# Editing a nanobody against a Micromonospora carrier domain-containing protein

The target was a carrier domain-containing protein from Micromonospora.

Target sequence: MTGLPEPTGLHEPVAAILRDEVLAAVLPGLDVQPTANLFESGADSLALIRLVNRANRVFEVEVDAAAFFQQPTSDVLTRLVVDQLQGGTGPGAAQ

Starting nanobody, numbered sequentially along the chain: QVQLVESGGGMVQPGGSLRLSCAASGFTEHISMMSWVRRAPGKGPEWVSTIIVSSGITSYADSVKGRFTISRDNAKNTLYLQMNSLKPEDTALYYCTALAFRLVGGRKIAFQYWGQGTQVTVSS

Predicted complex (target, then binder):
Amino acid sequence: MTGLPEPTGLHEPVAAILRDEVLAAVLPGLDVQPTANLFESGADSLALIRLVNRANRVFEVEVDAAAFFQQPTSDVLTRLVVDQLQGGTGPGAAQ
Amino acid sequence: QVQLVESGGGMVQPGGSLRLSCAASGFTEHISMMSWVRRAPGKGPEWVSTIIVSSGITSYADSVKGRFTISRDNAKNTLYLQMNSLKPEDTALYYCTALAFRLVGGRKIAFQYWGQGTQVTVSS
């Protein structure tokens, strides 16, 4: 019997799906570091809204676009999705 | 609660293939994502692959892309990992994990469940 596994976070699977199914769909051909500001990399406001909407559809979560726009990187989008999957606060959300 | 039981591990030579299975039971209709995670001797957990149950969307770690295929039989609530072109670096204890949402007091809360793991050993 092996010891209990250390839990791996949701960050890696979410980041991979965001890269392959969300970023690639909305911003095809854009190849940037996860910390790169997407505005500075050529995305406009509509593209950022579309990223949030698609992420919400793919993961069945409700990320707020305003939170993403404060620091619009794929790392931030990943964290916002992971936070929703692990539970937010308030009624109708995971705690 | 969800119970996960892995099987299909074993010893194989480099270049060989194995198919892992993970049988899910319990409150399986609430599972949103299932993943394979592996732990090599002396190392921490490494994510391998994920499937989103509702859409069938799959994703893979770079180290296994093109060699491993995740799939799920929804009717049997069984997750699979087909592993081809196995390398010594793939030697690990492979875990099945599931993320499930439940309503607790009117709130949607996510729970992560783990199986016991199945050993894969790739050696010449």

All structures and outcomes below came from computational prediction, and none was measured in an experiment.

## The binder's CDR3 and CDR2 loops

The first round put phenylalanine in place of Ile109, a binder CDR3 residue with no consistent target contact. Introducing this edit kept the predicted affinity about the same, and the starting design remained the baseline. The ring found no lasting partner either, which suggested that the position contributed little with either hydrophobic side chain.

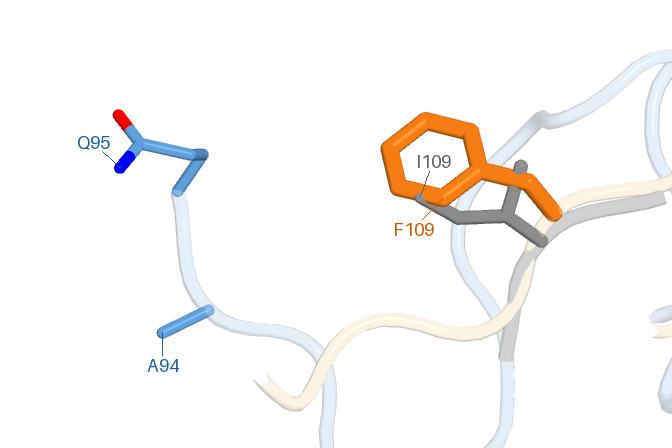
Phenylalanine (orange) in place of binder Ile109 (gray), with target Ala94 and Gln95 (blue). Here and below, any dashes link polar atoms that lie close in one sampled model; the text counts only contacts that most of the models share.

The second round tested phenylalanine in place of Ile52, which lay in CDR2 against the target's helical residues Ile17 and Phe59. The predicted outcome was a loss of affinity, and the edit was dropped. Phe52 still touched Phe59 but no longer Ile17, the binder shifted, and its Phe101 lost contact with target Leu85. The ring was probably too bulky for the space that isoleucine had filled.

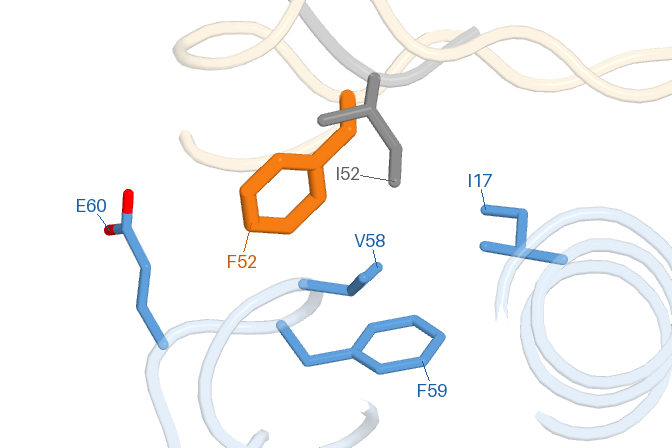
Phenylalanine in place of binder Ile52, with target Ile17, Val58, Phe59 and Glu60.

Next came tyrosine in place of Lys108, a CDR3 residue that only grazed target Glu60. The edit was a large loss for predicted binding, so the baseline stood. The binder could not be placed reliably, leaving no new contacts to interpret. One possibility was that lysine's positive charge mattered near the acidic Glu60, since opposite charges attract even without close contact.

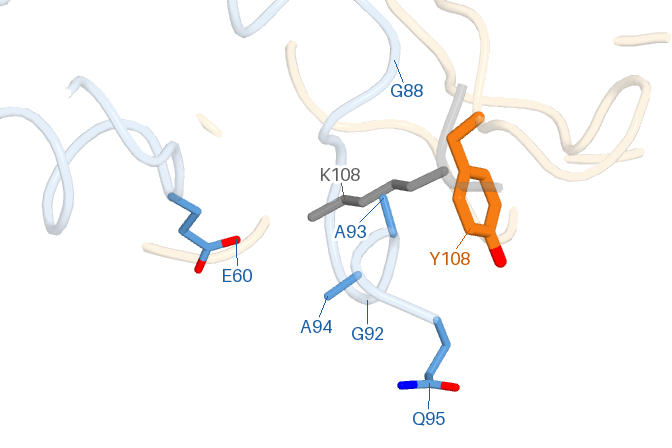
Tyrosine in place of binder Lys108, with target Glu60, Gly88 and Gly92 to Gln95.

The fourth round put asparagine in place of Ile57, a CDR2 residue resting against target Glu21 and Val58. Under this edit, predicted binding was far worse, and isoleucine was retained. No dependable arrangement of the complex emerged. Asparagine is not much smaller than isoleucine but is polar, so the likely cost was the loss of hydrophobic packing against Val58 and the carbon portion of Glu21.

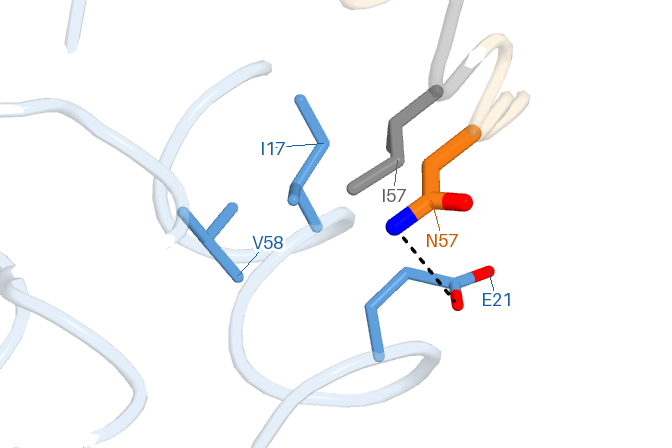
Asparagine in place of binder Ile57, with target Ile17, Glu21 and Val58.

The fifth round tried glutamate in place of Ile52, the binder residue that spanned target Ile17 and Phe59. In the modelled complex, this was a strongly affinity-reducing change and was discarded. The binder's position became uncertain. A carboxylate is costly to remove from water, and these two nonpolar target side chains presumably offered nothing in return.

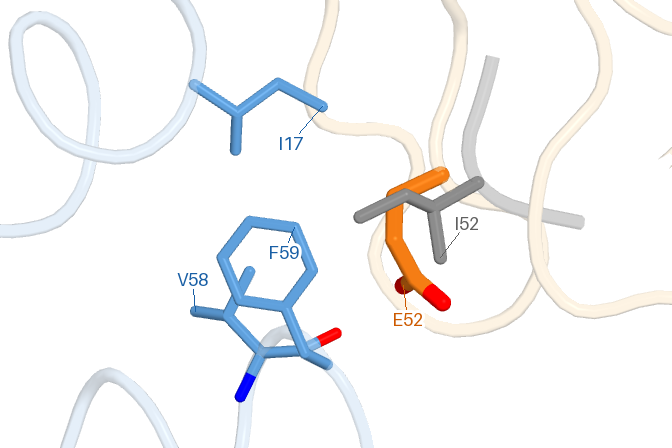
Glutamate in place of binder Ile52, with target Ile17, Val58 and Phe59.

The sixth round altered the same contact with target Ile17 and Phe59, using alanine in place of Ile52. Introducing it into the binder sharply lowered the predicted affinity, and the baseline was unchanged. Again there was no trustworthy placement, perhaps because a methyl group was too short to reach both partners. With larger, smaller and charged replacements all faring worse, the site appeared to need both the hydrophobicity and the approximate size of isoleucine.

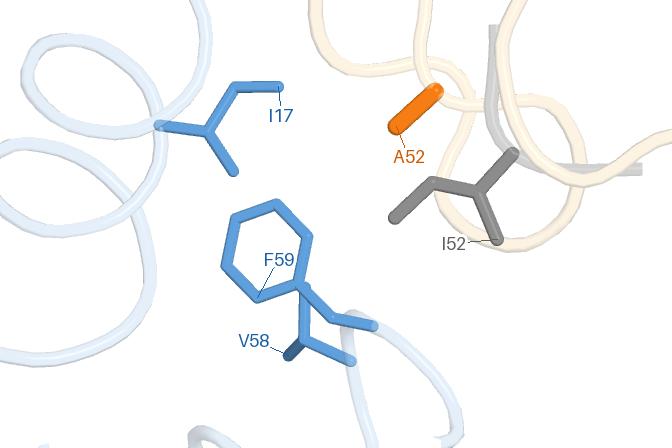
Alanine in place of binder Ile52, with target Ile17, Val58 and Phe59.

## Around target Phe59 and Glu60

The seventh round put leucine in place of Lys108, the CDR3 residue in marginal contact with target Glu60. The prediction was a loss of affinity, and lysine stayed. The complex was too uncertain to show what leucine touched. As with tyrosine, the removal of a positive charge was a plausible cause, although the penalty was smaller.

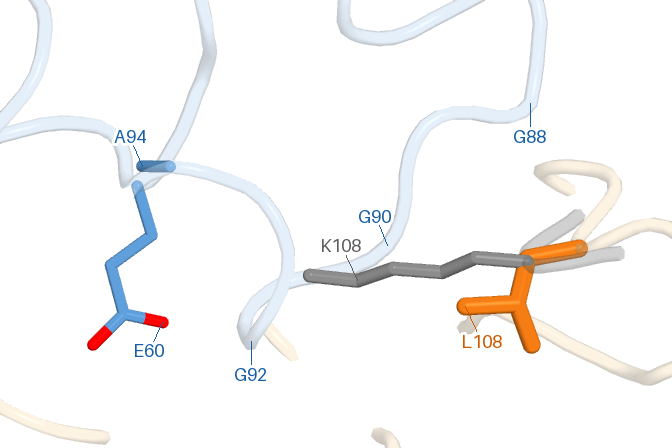
Leucine in place of binder Lys108, with target Glu60, Gly88, Gly90, Gly92 and Ala94.

The eighth round tested glutamate in place of Ser54, a CDR2 residue hydrogen-bonded to target Glu60. The edit was about neutral for predicted binding and was not carried forward. Glu54 now held a negative charge close to that of Glu60. Elsewhere, binder Phe101 lost contact with target Leu85, as did binder Trp114 with target Pro7. These changes looked unfavorable and did not explain why the edit was tolerated.

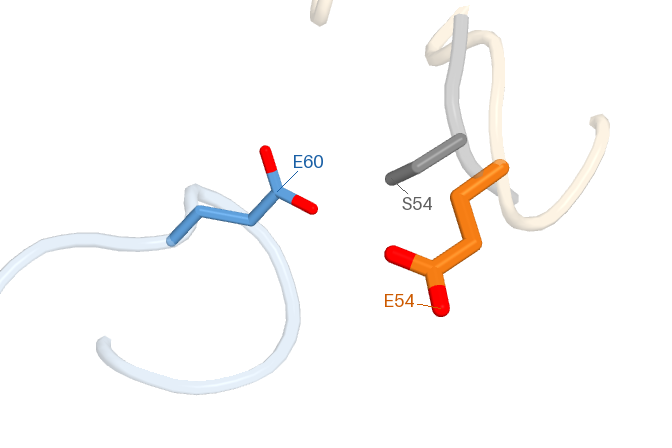
Glutamate in place of binder Ser54, with target Glu60.

The ninth round brought isoleucine in place of Lys108, where the binder brushed target Glu60. Under this edit, computed binding was worse, and the baseline held. No reliable contacts could be assigned. Three uncharged side chains of different shapes had now fared poorly here, which pointed more to the loss of lysine's properties than to any particular clash.

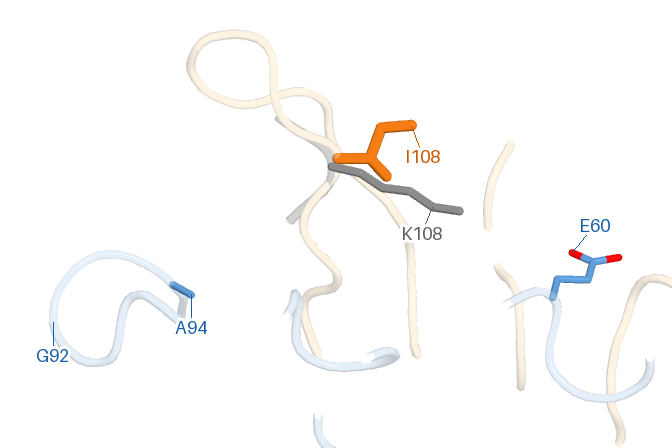
Isoleucine in place of binder Lys108, with target Glu60, Gly92 and Ala94.

The tenth round moved to CDR1, with valine in place of Met33, which leaned on target Phe59. For the binder in complex with the target, this was predicted to be an affinity-reducing change, and it was set aside. The variant had no well-defined placement. Valine is also hydrophobic, but its short, branched side chain may have failed to reach the ring as the flexible methionine had.

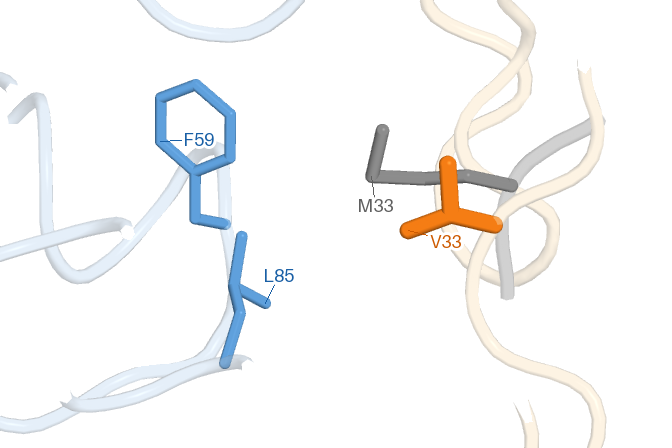
Valine in place of binder Met33, with target Phe59 and Leu85.

The eleventh round put arginine in place of Lys108, again at CDR3's glancing contact with target Glu60. Introducing this edit left the expected affinity about where it was, so lysine remained in the baseline. Arg108 made a similarly faint contact with Glu60. The only tolerated replacement was thus the one that stayed positive, supporting the inference that charge mattered at this position.

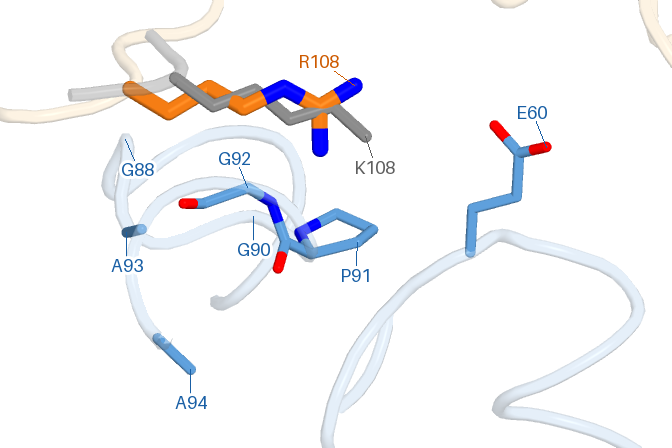
Arginine in place of binder Lys108, with target Glu60, Gly88 and Gly90 to Ala94.

The twelfth round tried phenylalanine in place of Ser32, a CDR1 residue with no persistent contact with the target. The predicted outcome was a gain of affinity, and this variant became the baseline. Phe32 lay against target Phe59 and Glu60. Its ring probably extended the hydrophobic contact around Phe59, covering surface that the small, polar serine could not reach.

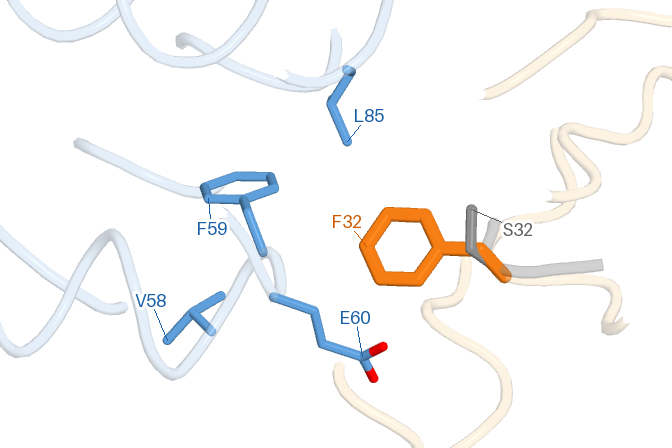
Phenylalanine in place of binder Ser32, with target Val58, Phe59, Glu60 and Leu85.

With Phe32 present, the thirteenth round put arginine in place of His30, another CDR1 residue without a regular partner on the target. The edit was a gain for predicted binding and joined the baseline. Arg30 formed a salt bridge with target Glu60. Arginine is longer than histidine and far more consistently charged near neutral pH, which likely suited it to this acidic loop residue.

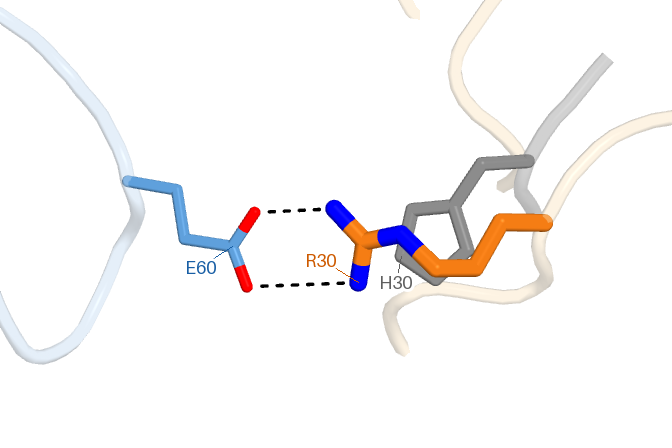
Arginine in place of binder His30, with target Glu60.

## Contacts with target Leu10, Leu85 and Glu60

The fourteenth round tested tryptophan in place of Leu99, a CDR3 residue in contact with target Leu10. Under this edit, modelled binding was worse than for the baseline carrying Arg30 and Phe32, so leucine was kept. Trp99 still touched Leu10, but binder Phe32 left target Phe59 and Glu60 and met target Leu85 instead. The bulky indole may have changed how the binder sat, disturbing the CDR1 contacts without gaining a new partner of its own.

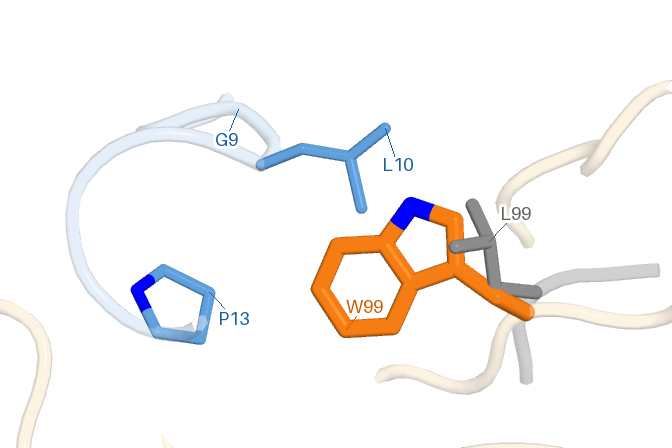
Tryptophan in place of binder Leu99, with target Gly9, Leu10 and Pro13.

The fifteenth round put tyrosine in place of Ala110 in CDR3. In the baseline, this alanine touched target Leu85, and their backbones shared a hydrogen bond. For the modelled complex, the edit was an affinity-enhancing change and was carried forward. Tyr110 rested on Leu85 without the backbone bond, while binder Phe101 gave up contacts with target Glu60 and Leu85. Two contacts of the starting design that had since lapsed also returned: binder Ile52 against target Phe59, and the hydrogen bond from binder Ser54 to target Glu60. The benefit may have come from the larger side chain covering Leu85, from the resettling of CDR2, or from both.

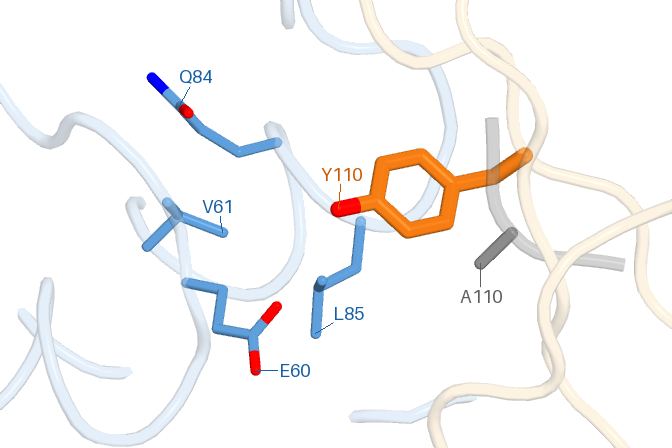
Tyrosine in place of binder Ala110, with target Glu60, Val61, Gln84 and Leu85.

The sixteenth round tried alanine in place of Ser54, the CDR2 residue hydrogen-bonded to target Glu60. Introducing this edit kept the predicted affinity roughly unchanged, and the baseline retained serine. Ala54 made only a slight contact with Glu60. Together with the earlier glutamate result, this suggested that the hydrogen bond was dispensable, perhaps because water could satisfy Glu60 about as well.

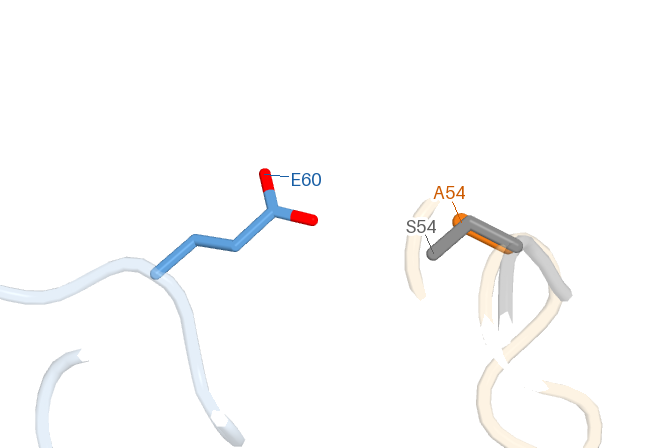
Alanine in place of binder Ser54, with target Glu60.

## The interface as a whole

The best design carried arginine in place of His30, phenylalanine in place of Ser32 and tyrosine in place of Ala110. Its interface was modelled with confidence, and its predicted binding was far better than that of the starting nanobody.

Final sequence: QVQLVESGGGMVQPGGSLRLSCAASGFTERIFMMSWVRRAPGKGPEWVSTIIVSSGITSYADSVKGRFTISRDNAKNTLYLQMNSLKPEDTALYYCTALAFRLVGGRKIYFQYWGQGTQVTVSS

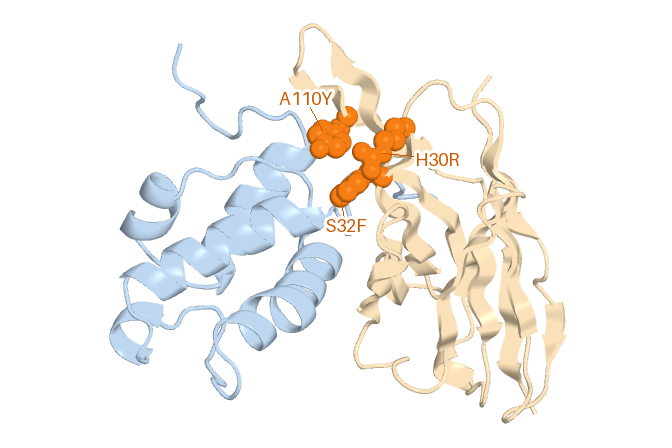
The whole final complex, with the target in pale blue, the binder in pale orange and the side chains that differ from the start as orange spheres.

The predictions favored a binder that covered the target's nonpolar helical residues with well-fitted hydrophobic side chains. Binder Ile52 and Ile57 served the patch formed by target Ile17, Val58 and Phe59, while binder Leu99 met target Leu10 and Leu85. Aromatic residues were favored at binder position 32, against target Phe59, and at 110, against target Leu85. Methionine was preferred to valine at binder position 33, although it was not among the final contacts. The framework's Pro45 and Trp47 added packing between target Pro7 and Ala16 but were never varied.

The predictions also favored positive charge near target Glu60, which formed salt bridges with both Arg30 and Lys108 of the final binder. Binder positions 54 and 109 tolerated the replacements tried, with no gain. The changes to avoid in the binder, by the same predictions, were a small, charged or bulky residue at 52, a polar one at 57, a shorter one at 33, a much larger one at 99, and an uncharged hydrophobic or aromatic one at 108.